The target is a histidine-containing phosphotransfer protein from Brassiceae.

Target sequence: MDAHVAQLQMQYRNYILSLYQQGFLDDQFTELKSLQDDGSPDFVAEVLSLFFDDCVKLVGNMARALDQTGTVDFSQVGANVHQLKGSSSSVGAKRVKGLCINFKELCEAKNYEGCVRCLQQVDIEYKTLKAKLQDMFNLEKQIVQAGGIVPQVDIN

Starting minibinder: DDEEELEATMLALALLIEFMADFIREIKASGGGGGDDEEVYKPMYRLLIQMFMEVMYLLMEEASDEEDKEELREMLEEAKELLKELKKLQ

Here is the predicted structure of the unmutated complex.
């Protein structure tokens, strides 16, 4: 039975490393994880939940602003992108942050078609990240249910 | 100028965190809201996490002065402690 916990822990370590290797997460996610302790065991999950709620809200607001008939308010779209960049940076969502940096430039240039394409990419990337992190939390749950402890993963 | 904008933002966040701290202390002093105020606790918890994320963003991306960084680190610890206190009230 200890071998089952060790197998799950190895799967978890490999999964976390793959998220960094593929660029889904950066070192800020490591910092976020380090703030979780026994007094706040759900801290990371709760921060990520609010991050994804923000993604839904901000992407929706930008989609509506870009879909308006008449003049697009690129200043409002840029403000939403700036907020999303901040949230992404805070949780270590590296791919989403990178898209936001590019998106800000497109807003400044008033490049409507570029903004629409970049927003579609943002929508895909945050949803992909959410699914990846749900799989991470499912592995953590399996480790705990098997009587193990979720290990810290040393990225370097 | 950019430094003045950063420090004004830091002041606003610090005042909001102190306001939240005062509010949580008042709830605890009145015997706790029990479960009937979940509609109040959820928005408060969400707001505290948003303030925590904003302080973290400023620490990582905007602050360059060590005094500002140390103040932001203190604000992170304050926000984290308030999140723990609010979680206990649920």
């Amino acid at each position: 039975m200890d071998a089952h916990v060790a197998q799950l822990q190895m799967q978890y370590r490999n999964y976390i490393l793959s998220l960094y290797q593929q660029g889904f997460l950066d070192d800020q996610f490591t910092e976020l994880k380090s703030l979780q302790d026994d007094g706040s065991p759900d801290f990371v999950a709760e921060v990520l939940s609010l991050f994804f709620d923000d993604c839904v809200k901000l992407v929706g607001n930008m989609a509506r602003a870009l879909d308006q008939t008449g003049t697009v308010d690129f200043s409002q779209v840029g403000a939403n992108v700036h907020q999303l960049k901040g949230s992404s940076s805070s949780v270590g969502a590296k791919r989403v942050k990178g898209l936001c940096i590019n998106f800000k430039e497109l807003c400044e240039a008033k490049n409507y078609e570029g903004c629409v394409r970049c927003l579609q990419q943002v929508d895909i990337e945050y949803k992909t990240l959410k699914a990846k992190l749900q799989d991470m939390f499912n592995l953590e749950k399996q480790i705990v249910q098997a009587g193990g402890i979720v290990p810290q993963v040393d990225i370097n | 100028d950019d430094e003045e904008e950063l420090e004004a933002t830091m002041l606003a966040l610090a005042l909001l965190i102190e306001f939240m701290a005062d509010f949580i202390r008042e709830i605890k002093a009145s015997g706790g809201g029990g479960g009937d105020d979940e509609e109040v606790y959820k928005p408060m918890y969400r707001l505290l996490i948003q303030m925590f994320m904003e302080v973290m963003y400023l620490l990582m991306e905007e602050a360059s002065d060590e005094e500002d960084k140390e103040e932001l680190r203190e604000m992170l610890e304050e926000a984290k402690e308030l999140l723990k206190e609010l979680k206990k009230l649920q």

All structures here are computed, and whether a mutation raises or lowers binding is likewise a prediction, unconfirmed by measurement.

## Mutant 1: Phe52Ser, Lys87His

In the starting binder, Phe52 (helix 2) rests against the target's Leu35 and Phe43, and Lys87 (helix 3) forms a salt bridge with its Glu46. With both replaced, predicted affinity falls sharply, and the start remains the running best. The model finds no reliable placement. Losing either the hydrophobic contact or the charge pair could be responsible.

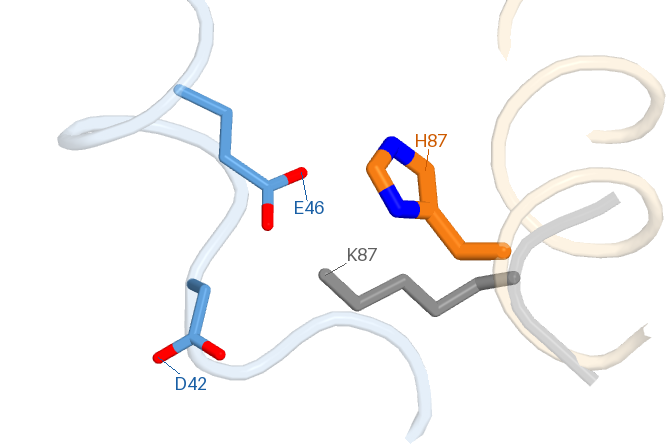
Lys87His, overlaid on the earlier design's pose, with the old side chain gray, the new one orange and target Asp42 and Glu46 blue. In every panel, a dashed line is a polar contact in that particular model; only those that persist from model to model count as bonds in the text.

## Mutant 2: Glu61Gly, Lys84Tyr

The binder's Glu61 (helix 2) hydrogen-bonds to target Ser89 and pairs with Lys97, while its Lys84 (helix 3) pairs with target Asp37. Modelled in complex, this mutant seems a weaker binder and is dropped. Its pose is uncertain, but neither new residue can form a salt bridge, and glycine may also loosen the helix.

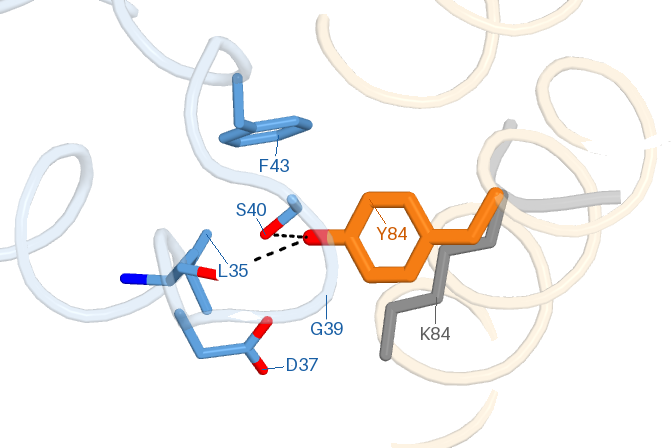
Lys84Tyr beside target Asp37, Gly39 and Ser40.

## Mutant 3: Met60Ser

The binder's Met60, on helix 2, leans on target Gln28. The mutant is predicted to outperform the running best and replaces it. Serine still touches Gln28, and the binder's Met56 now reaches target Leu32 and Leu35. Possibly Met60 kept its neighbor from settling onto these leucines.

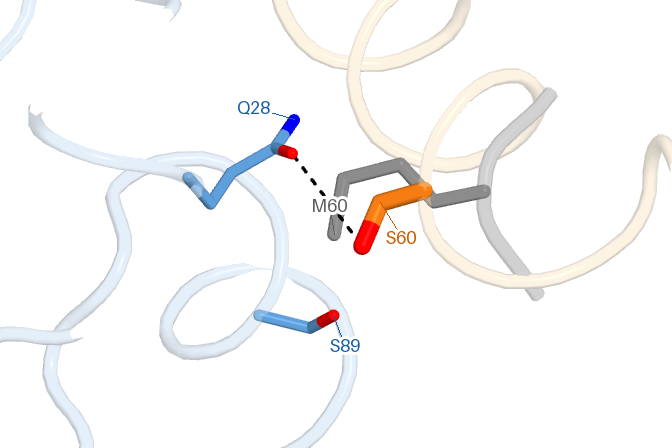
Met60Ser with target Gln28 and Ser89.

## Mutant 4: Arg46Phe, Glu61Arg

On binder helix 2, Arg46 lies against target Leu50, and Glu61 engages target Ser89 and Lys97. Computed affinity is greatly diminished, so the pair is discarded. No dependable pose emerges. Arginine facing the target's Lys97 would turn attraction into repulsion, though Phe46 may share the blame.

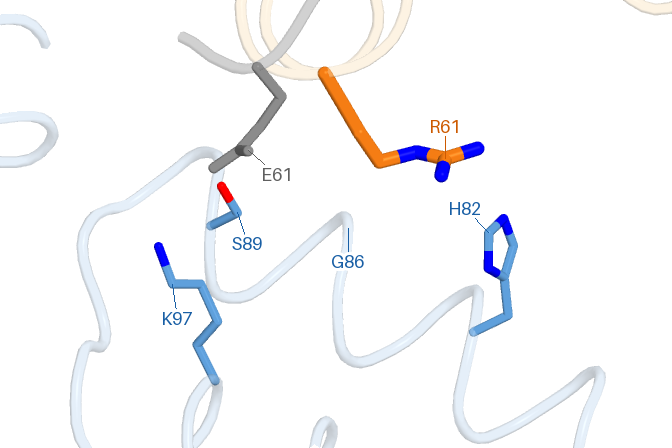
Glu61Arg near target Ser89 and Lys97.

## Mutant 5: Ile49Ala, Tyr57Ile, Lys80His

The binder's Ile49 covers target Glu46, Val47 and Leu50, and its Tyr57 covers Gly86 and Ser89. Its Lys80, on helix 3, bonds to the target's Leu35 backbone and pairs with Asp37. Predicted engagement stays about the same, and none of the three is kept. Ala49 only grazes target Leu50, and Ile57 meets Gly86 and Ser87. His80 keeps the backbone bond, contacts target Leu35 and Phe43, and hydrogen-bonds to Ser40. Gains and losses may cancel.

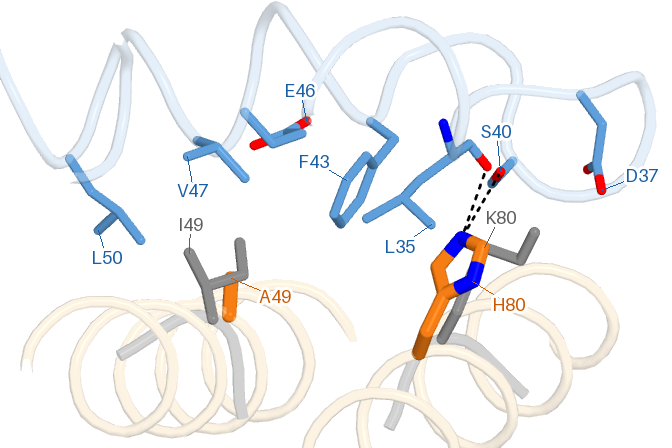
Lys80His and Ile49Ala with target Leu35, Ser40, Phe43 and Leu50.

## Mutant 6: Phe52Trp

The binder's Phe52 sits on target Leu35 and Phe43. With tryptophan there, predicted affinity decreases, and phenylalanine stays. Trp52 touches target Leu32 and Leu35 but misses Phe43, while the binder's Met56 loses both leucines. In this setting, the larger ring seems to compete with its neighbor for the same surface.

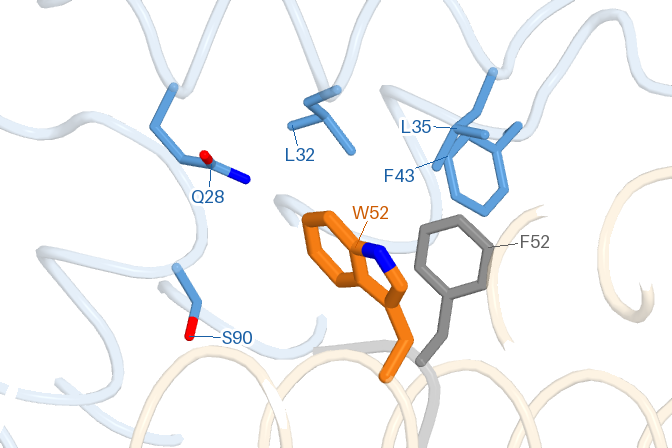
Phe52Trp among target Leu32, Leu35 and Phe43.

## Mutant 7: Lys84Asn

The binder's Lys84 pairs with Asp37 and touches Gly39 in a target loop. The modelled mutant seems no different as a binder and is not adopted. Asparagine merely brushes the loop. The salt bridge may be dispensable here because the binder's Lys80 also pairs with Asp37.

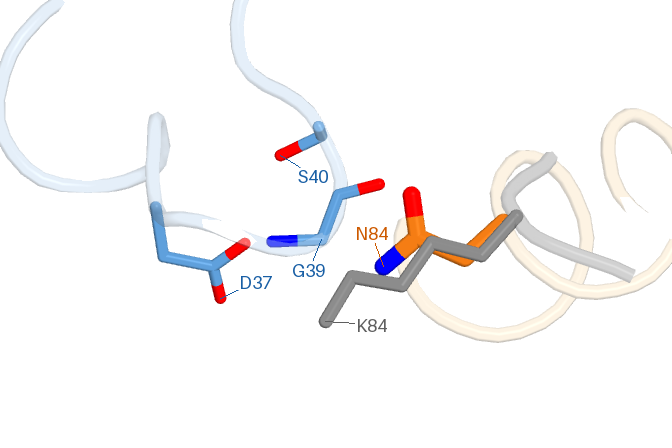
Lys84Asn by target Asp37, Gly39 and Ser40.

## Mutant 8: Ile49Met, Phe52Leu, Glu77Asp

The binder's Ile49 spans target Glu46, Val47 and Leu50, its Phe52 meets Leu35 and Phe43, and its Glu77 (helix 3) skims Leu35. The set is predicted to match the running best, which stands. Met49 adds target Phe43, Leu52 holds only Phe43, and Asp77 makes no lasting contact. The binder's Leu76 picks up target Leu35, so hydrophobic coverage looks redistributed.

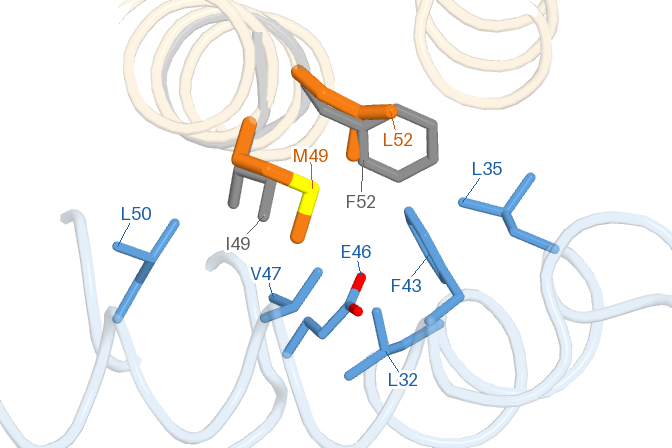
Ile49Met and Phe52Leu over target Leu35, Phe43, Val47 and Leu50.

## Mutant 9: Lys80His, Lys87Arg

On binder helix 3, Lys80 bonds to the target's Leu35 backbone and Asp37, and Lys87 pairs with its Glu46. Computed affinity improves, and both mutations are carried forward. Arg87 preserves the salt bridge. His80 keeps the backbone bond and trades target Asp37 for a hydrogen bond to Ser40 and ring contacts with Leu35 and Phe43. A compact polar ring plausibly suits this partly hydrophobic spot, but neither mutation is tested alone.

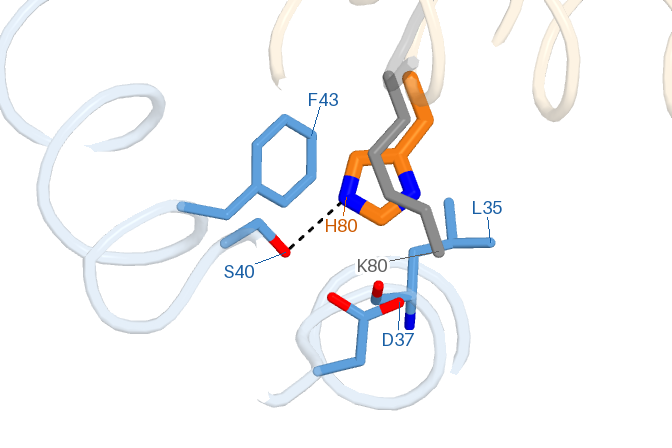
Lys80His with target Leu35, Asp37, Ser40 and Phe43.

## Mutant 10: Tyr45Leu

Tyr45, on binder helix 2, lies against target Glu46 and hydrogen-bonds to it. Predicted engagement is essentially unchanged, and tyrosine is retained. Leucine has no persistent contact with the target, suggesting that this position contributes little.

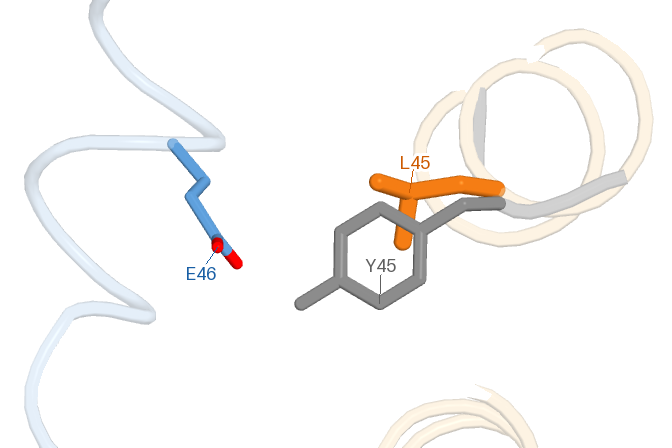
Tyr45Leu opposite target Glu46.

## Mutant 11: Met53Leu, Glu61Asp

The binder's Met53, on helix 2, reaches target Val47, Leu50, Phe51, Ser87 and Ser90, while its Glu61 holds Ser89 and Lys97. The mutant's predicted affinity decreases, and it is set aside. Asp61 keeps both polar links and adds target Lys85, but Leu53 loses Leu50, Phe51 and Ser87. Poorer filling of that pocket is the likelier cause, though the two are not separated.

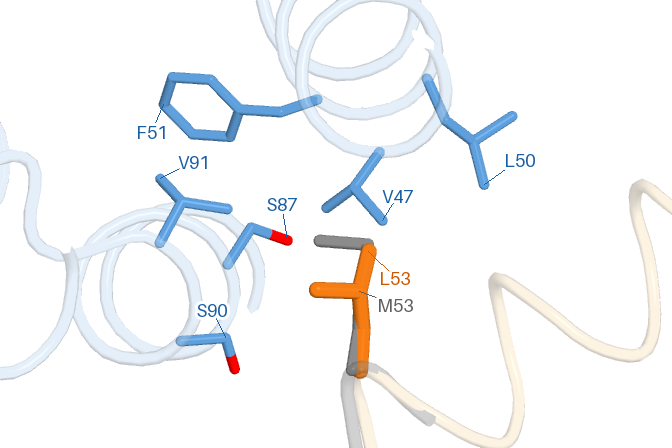
Met53Leu facing target Val47, Leu50, Phe51 and Ser87.

## Mutant 12: Met56Lys

The binder's Met56, on helix 2, touches target Gln28, Glu31, Leu32 and Ser90, with a backbone hydrogen bond to Gln28. Modelled in complex, the mutant seems a stronger binder and becomes the running best. Lysine still lies along target Leu32, forms a salt bridge with Glu31, and hydrogen-bonds to Gln28 and the Ser90 backbone. A long aliphatic stem with a charged tip probably suits this mixed surface.

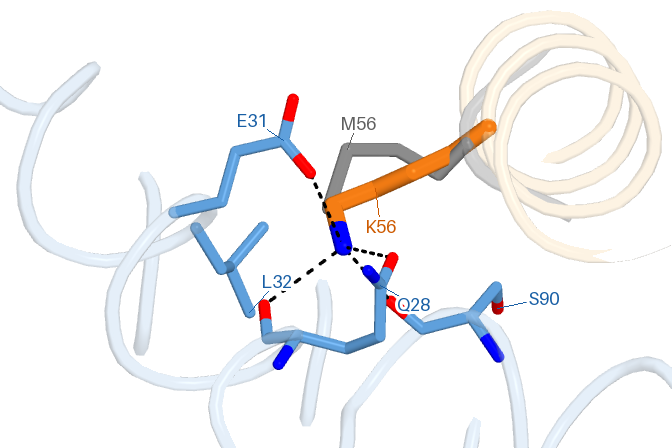
Met56Lys among target Gln28, Glu31, Leu32 and Ser90.

## Mutant 13: Lys84Asn

The binder's Lys84 now pairs with target Asp37 and lies along Gly39 and Ser40. Asparagine is predicted to underperform the running best, so lysine stays. Asn84 scarcely reaches the loop, and the binder's His80 loses its bond to target Ser40. The contrast with mutant 7 may arise because Lys80 is gone, leaving Asp37 without a second partner.

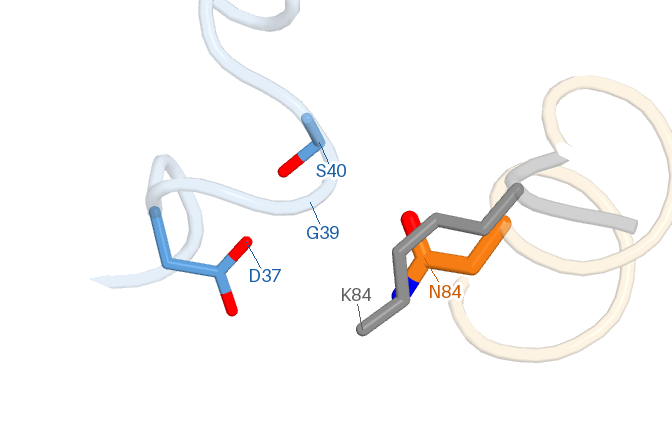
Lys84Asn alongside target Asp37, Gly39 and Ser40.

## Mutant 14: Ile49Leu, Tyr57Ile

On binder helix 2, Ile49 contacts target Glu46, Val47 and Leu50, and Tyr57 contacts Gly86 and Ser89. Computed affinity improves, and both mutations are kept. Leu49 swaps target Val47 for Phe43, and Ile57 swaps Ser89 for Ser87. The binder's Phe52 takes up target Val47, and its Glu61 gains a salt bridge to Lys85. The helix may seat more snugly, although the credit cannot be divided.

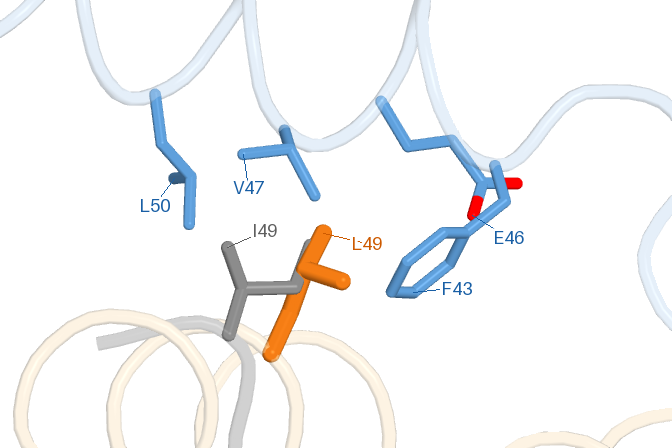
Ile49Leu against target Phe43, Glu46, Val47 and Leu50.

## Mutant 15: His80Tyr

The binder's His80 touches target Leu35 and Phe43 and hydrogen-bonds to Ser40 and the Leu35 backbone. Predicted engagement wanes sharply, and histidine stays. Tyrosine keeps the backbone bond but exchanges the bond to target Ser40 for one to Asp37. The binder's Phe52 loses target Leu32, and its Met53 loses Phe51 and Ser87. The longer ring may therefore lever helix 2 out of position.

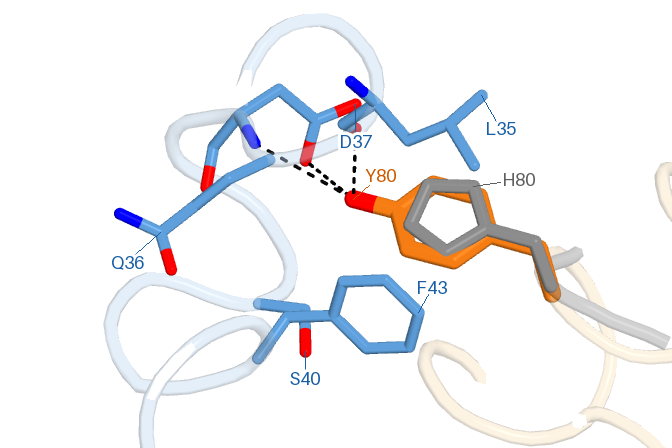
Target Leu35, Asp37, Ser40 and Phe43 around His80Tyr.

## Mutant 16: Phe52Trp, Met53Phe, Ser60Leu

The binder's Phe52 touches target Leu32, Leu35, Phe43 and Val47, its Met53 touches Leu50, Phe51 and Ser87, and its Ser60 hydrogen-bonds to Ser89. Predicted affinity increases, and all three are kept. Trp52 gives up only target Leu32, Phe53 adds Val47, and Leu60 spreads across Gln28, Ser89 and Ser90. Broader burial may outweigh lost polar links, including the salt bridge from binder Glu61 to target Lys97.

No single mutation can take the credit. Tryptophan fared worse and a small residue at 60 better while the binder had Met56, so both positions probably depend on their neighbors.

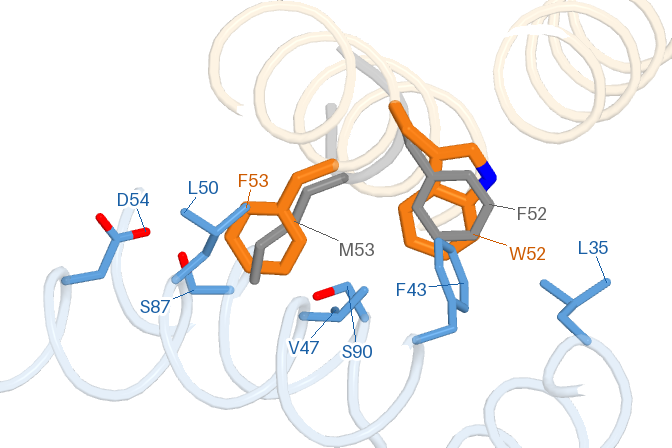
Met53Phe and Phe52Trp against target Leu35, Phe43, Val47, Leu50 and Ser87.

## What the target asks of a binder

Mutant 16 is the overall best, predicted to bind far better than the start. It carries Ile49Leu, Phe52Trp, Met53Phe, Met56Lys, Tyr57Ile, Met60Leu, Lys80His and Lys87Arg.

Final sequence: DDEEELEATMLALALLIEFMADFIREIKASGGGGGDDEEVYKPMYRLLLQMWFEVKILLLEEASDEEDKEELREMLEEAHELLKELRKLQ

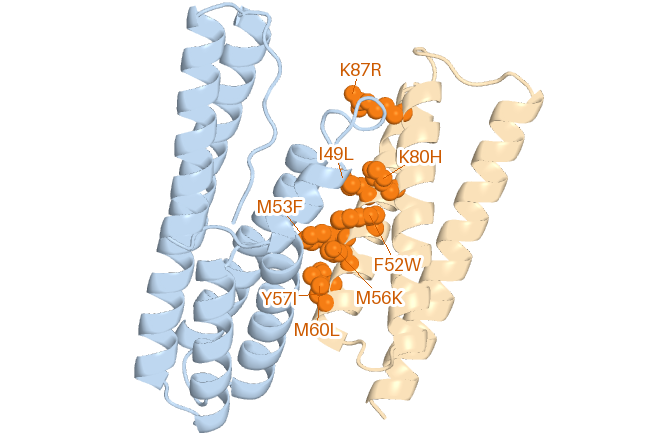
The final complex, with the target pale blue, the binder pale orange and side chains that differ from the start as orange spheres.

The predictions favor a hydrophobic face on binder helix 2. Leucine at 49 and aromatic rings at 52 and 53 cover the target's Leu35, Phe43, Val47, Leu50 and Phe51, while aliphatic residues at 57 and 60 lie over its stretch from Gly86 to Ser90.

Around that face, they favor matched polar groups: lysine at binder position 56 for target Glu31 and Gln28, and an acid at 61 for Lys85 and Ser89. On helix 3, they favor histidine at 80 for target Leu35 and Ser40, lysine at 84 for Asp37, and arginine at 87 for Asp42 and Glu46. Binder position 45 appears to matter little.

They disfavor tyrosine at binder position 80, asparagine at 84 once Lys80 is gone, and tryptophan at 52 introduced alone beside Met56. Serine at 52, leucine at 53, and glycine or arginine at 61 also look risky, though each appears only alongside another mutation.